Client: My target is Immunity protein 50 from Jiangella: MTPHSYAAFPSLHDVYLEDSWVLGVFPAEHEVTFRIEAVLTAAHPHYQPPKPGEQYCYALADLQIRSTAPIDHQLSGARPAVDRSGTSDLGNIDTFRPTGPSTWELRGDWGAVTVQHPHVDLALRGTTP

My starting binder is this nanobody: QVQLVESGGGLVQAGGSLRLSCAASGFTISDNAMWWYRQAPGKEREWVAAIDDDGSSTWYADSVKGRFTISRDNAKNTVYLQMNSLKPEDTAVYYCNVIIIDDSLEATYYWGQGTQVTVSA

Where do they meet?

Consultant: All structures and binding outcomes here are computed, not measured. Numbering runs sequentially along each chain, without an antibody scheme. The binder's Ala33, Trp35, Ala50 and Trp59 surround target Pro10, and framework Trp47 meets target His13 and Pro45. CDR3 covers target Pro3, helical Ala7 and Ala8, and strand residues Pro98, Thr99 and Trp104. Each round is compared with the reference, the best design so far.

Client: How does I101Q with T108G fare against the start?

Consultant: It is predicted to fare worse. In CDR3, Ile101 rests against target Pro98 and Trp104, while Thr108 grazes target Pro3. The variant has no reliable pose. Polar glutamine may suit that hydrophobic patch poorly, or glycine may loosen the loop.

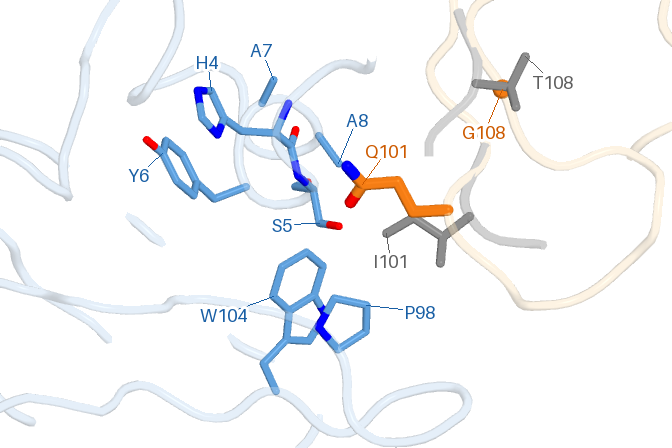
I101Q and T108G on the earlier pose near target Pro98 and Trp104, with old side chains gray, new ones orange and target residues blue. Throughout, dashed lines are the polar contacts of just the one model drawn; a bond that most other predictions lack is treated as absent in the text.

Client: True or false: A50S with S56Y weakens binding.

Consultant: False, predicted binding strengthens, making this the reference. In CDR2, Ser50 touches target Pro10 as alanine did, and position 56 has no steady contact before or after. Binder Ala107 gains contact with target Pro3, but neither substitution can take sole credit.

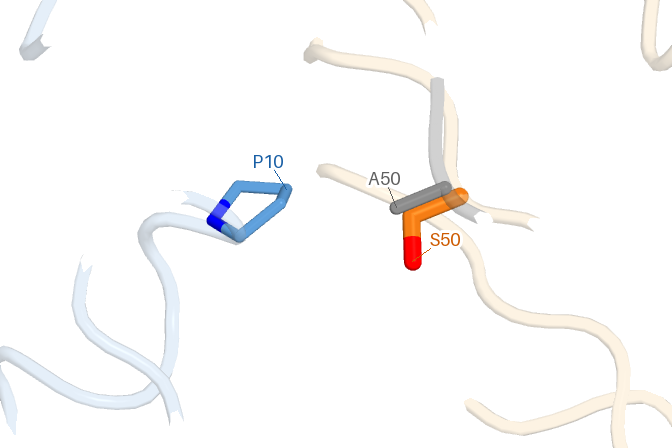
A50S beside target Pro10.

Client: Is D54S with L105G worth synthesizing for tighter binding?

Consultant: No, it is expected to bind far worse. CDR2's Asp54 only brushes target His119, whereas CDR3's Leu105 lies against target Pro98 and Thr99. The variant cannot be placed confidently. Losing leucine's nonpolar bulk is a plausible cause, though D54S may contribute.

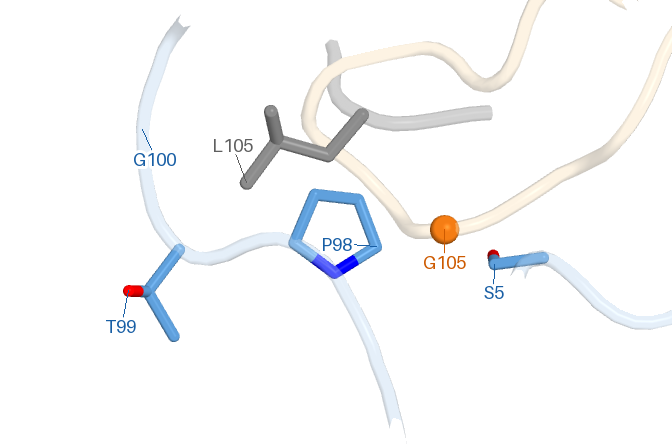
L105G on the earlier pose, near target Pro98, Thr99 and Gly100.

Client: Does I51M enhance affinity over the reference?

Consultant: No, predicted affinity is greatly diminished. Ile51 in CDR2 hardly reaches target Pro10, yet methionine leaves no dependable pose. The contacts don't explain this; perhaps the branched isoleucine supports the loop's shape.

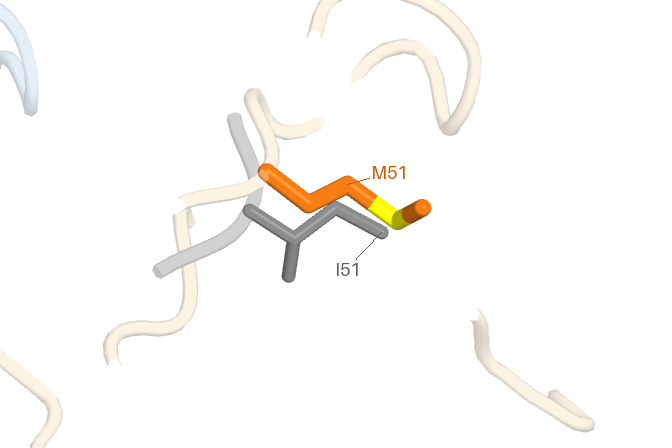
I51M, with no target residue close enough to draw.

Client: How does D54L fare?

Consultant: Far worse in the prediction. Binder Asp54 has only its marginal contact with target His119, and with leucine the pose becomes uncertain. Aspartate often stabilizes turns, which could explain why both variants replacing it suffer.

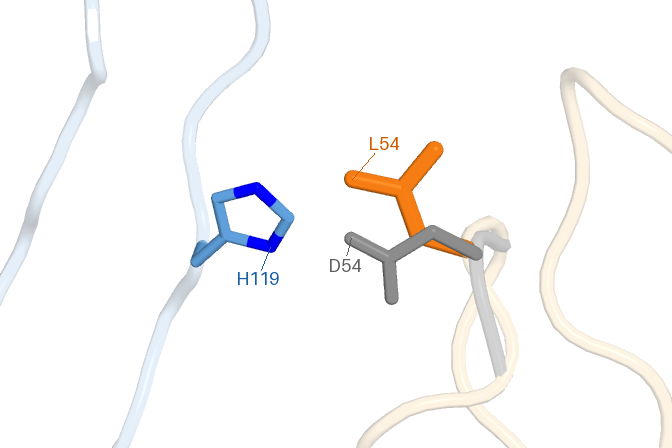
D54L on the earlier pose, near target His119.

Client: True or false: A33W with D53K weakens binding.

Consultant: True, modelled binding is much weaker. CDR1's Ala33 sits against target Pro10, and CDR2's Asp53 skims target His119. No convincing pose remains. Tryptophan may crowd the proline, or the charge reversal may disturb CDR2.

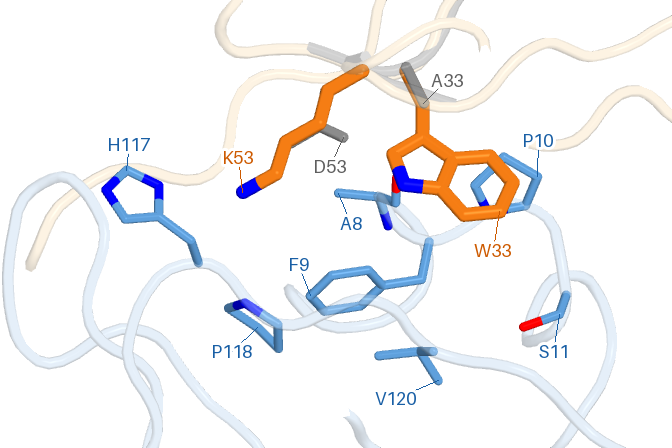
A33W and D53K on the earlier pose, near target Pro10, His117 and Pro118.

Client: Would S57T with Y109F be worth making?

Consultant: No, its computed binding is far worse. CDR2's Ser57 scarcely meets target Asp121, and CDR3's Tyr109 leans on target Pro3. The variant lacks a trustworthy pose. Those contacts don't explain why adding a methyl group and removing a hydroxyl cost so much.

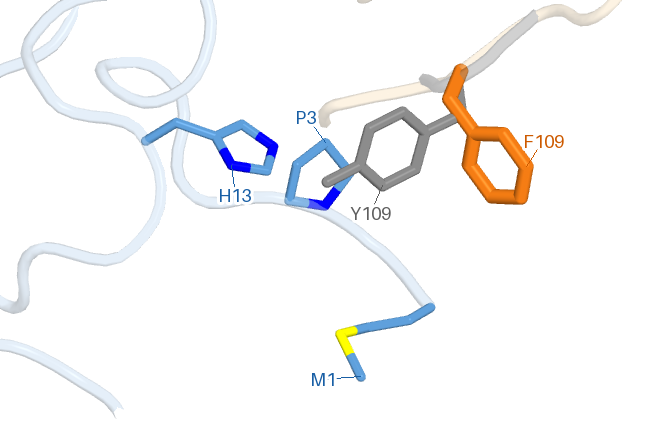
Y109F on the earlier pose, near target Met1, Pro3 and His13.

Client: Does W35F show enhanced affinity?

Consultant: Yes, predicted affinity is greatly enhanced, and this becomes the reference. In CDR1, Trp35 touches target Ala8 and Pro10; Phe35 keeps only Pro10. Framework Tyr37 now contacts and hydrogen-bonds to target Asp14, and Trp47 regains target His13, although binder Ala107 loses target Pro3. The smaller ring may let the framework settle closer.

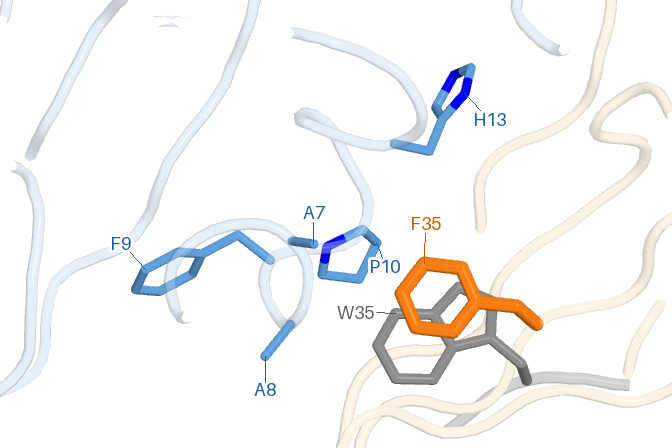
W35F near target Ala8, Pro10 and His13.

Client: How does I101Y compare with that reference?

Consultant: It is predicted to fare far worse. Binder Ile101 nestles against target Ser5, Pro98 and Trp104, while tyrosine yields no reliable placement. Together with the glutamine variant, this suggests a spot suited to a compact, nonpolar side chain.

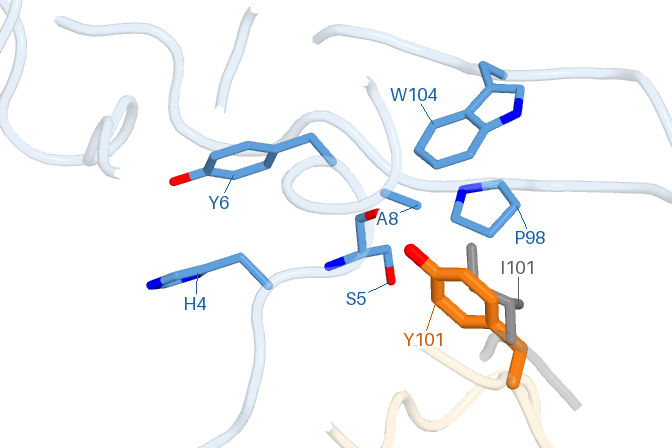
I101Y on the earlier pose, near target Ser5, Pro98 and Trp104.

Client: True or false: L105N with Y109F weakens binding.

Consultant: True, predicted binding falls sharply, and the pose changes. Binder position 105 moves from target Pro98 and Thr99 to His117, Pro118 and His119, while position 109 moves from target Pro3 to Pro98. Polar asparagine may fail to anchor CDR3 on the strand, but Y109F could share the blame.

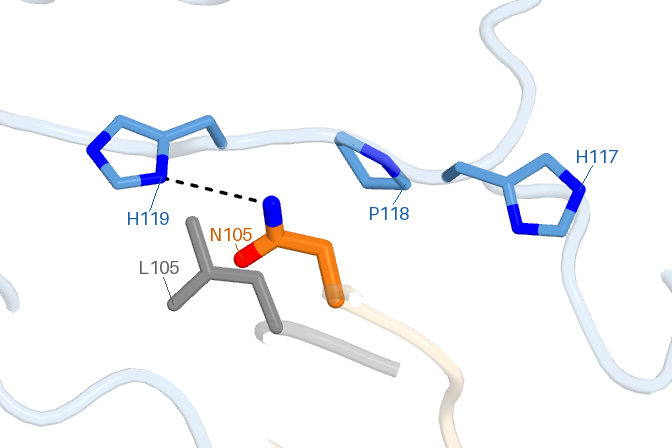
L105N near target His117, Pro118 and His119, with the old binder laid onto the new pose.

Client: Is S50A with Y109R worth synthesizing?

Consultant: Likely yes: it is expected to bind better and becomes the reference. The binder's restored Ala50 keeps target Pro10, and Arg109 keeps target Pro3. Alanine suits a nonpolar ring, and arginine's long stem can lie against one, but the unchanged contacts don't reveal which substitution helps.

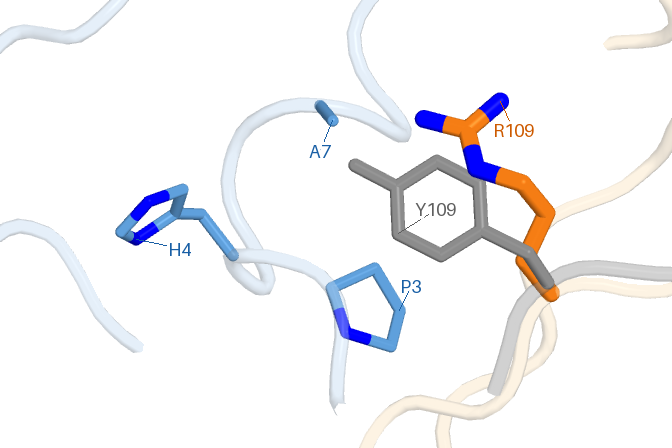
Y109R near target Pro3, His4 and Ala7.

Client: Does I99S enhance affinity?

Consultant: No, computed affinity is much diminished. CDR3's Ile99 spans target Pro3, Ala7 and Ala8, and with serine no clear pose emerges. Serine is probably too short and polar to cover that hydrophobic surface.

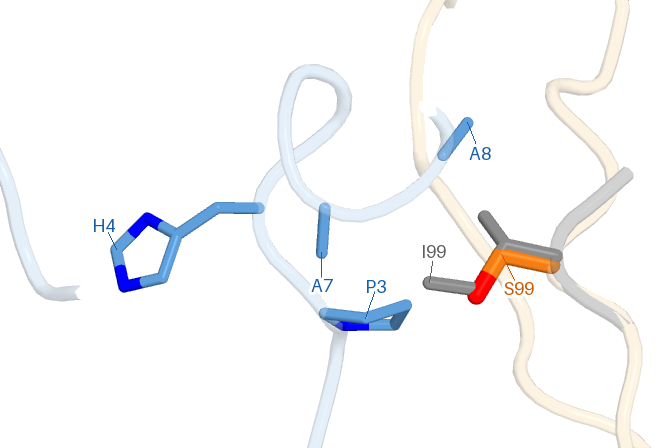
I99S on the earlier pose, near target Pro3, Ala7 and Ala8.

Client: How does F35I with T108W fare?

Consultant: Far worse, by prediction. Binder position 35 trades target Pro10 for His13, while Trp108, like threonine, merely grazes target Pro3. Binder Tyr37 gains a hydrogen bond to target His13, and Trp59 reaches target Ser11. However, binder Trp47 loses target His13, and Arg109 loses target Pro3. An aromatic ring against Pro10 may matter more than the new contacts, though T108W confounds that reading.

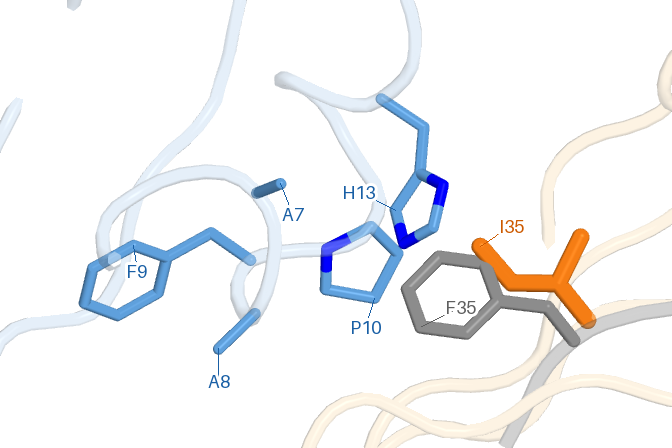
F35I near target Pro10 and His13.

Client: True or false: I51L with L105Q weakens binding.

Consultant: True, it is modelled as far weaker. Binder Ile51 has no stable target contact, while Leu105 covers target Pro98, Thr99 and Gly100. The variant's placement is uncertain. Glutamine may be too polar there, but position 51 is also sensitive on its own.

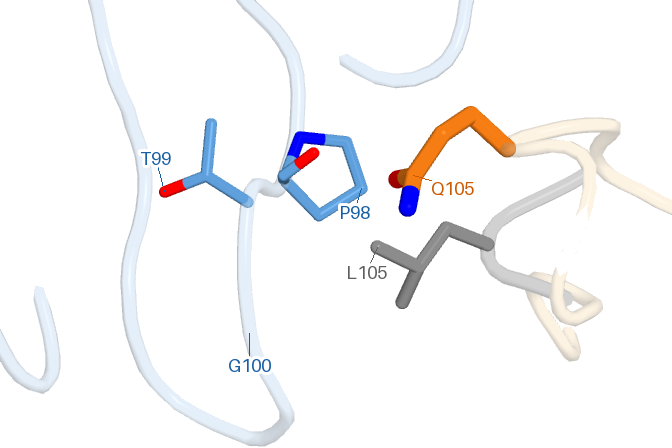
L105Q near target Pro98, Thr99 and Gly100.

Client: Is D52E worth making for tighter binding?

Consultant: No, it is predicted to bind far worse. CDR2's Asp52 just brushes target Pro10, and glutamate gives no dependable pose. The charge is unchanged, so side-chain length may be the issue.

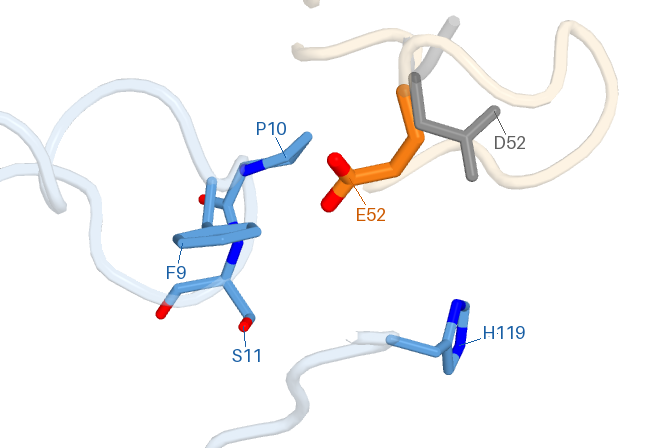
D52E on the earlier pose, near target Pro10, Ser11 and His119.

Client: Does D52Y with S57G enhance affinity?

Consultant: No, expected affinity drops steeply. Binder Asp52 has only that faint contact, and Ser57 has no steady one, yet the variant cannot be placed reliably. The contacts offer little explanation; added bulk or flexibility might distort CDR2.

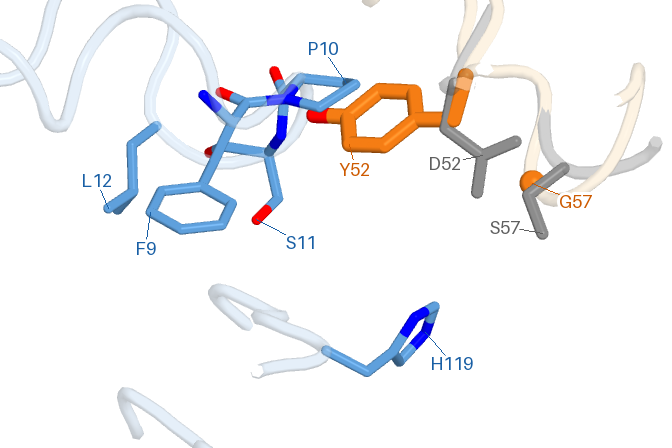
D52Y and S57G on the earlier pose, near target Pro10, Ser11 and Leu12.

Client: Which design comes out best overall?

Consultant: The one carrying W35F, S56Y and Y109R, with position 50 back to alanine: QVQLVESGGGLVQAGGSLRLSCAASGFTISDNAMFWYRQAPGKEREWVAAIDDDGYSTWYADSVKGRFTISRDNAKNTVYLQMNSLKPEDTAVYYCNVIIIDDSLEATRYWGQGTQVTVSA

It is predicted to bind far better than the start, with a confidently modelled interface.

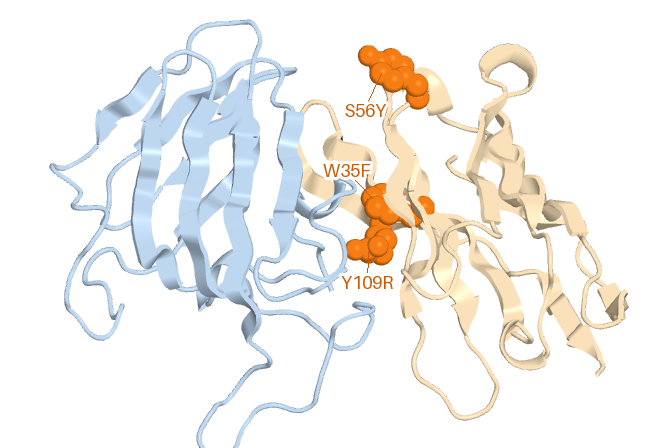
The final complex, target pale blue and binder pale orange, with the side chains changed by W35F, S56Y and Y109R as orange spheres.

Client: What does this target want from a binder?

Consultant: The predictions favor enclosing target Pro10 with the binder's small Ala33 and Ala50 and aromatic Phe35 and Trp59. W35F is the only gain traceable to a single substitution. In the framework, Tyr37 hydrogen-bonds to target Asp14, while Trp47 covers target His13 and Pro45 and forms a backbone hydrogen bond with target Ala43.

In CDR3, they favor branched hydrophobic side chains: Ile99 against target Pro3, Ala7 and Ala8, Ile101 against target Pro98 and Trp104, and Leu105 along target Pro98 to Gly100. Binder position 109 accepts arginine beside target Pro3.

They disfavor serine at binder position 99, tyrosine at 101 and, on evidence from paired substitutions only, replacing Leu105 or enlarging Ala33. They also favor keeping the binder's Ile51, Asp52 and Asp54, where even single substitutions are costly despite scant contact with the target.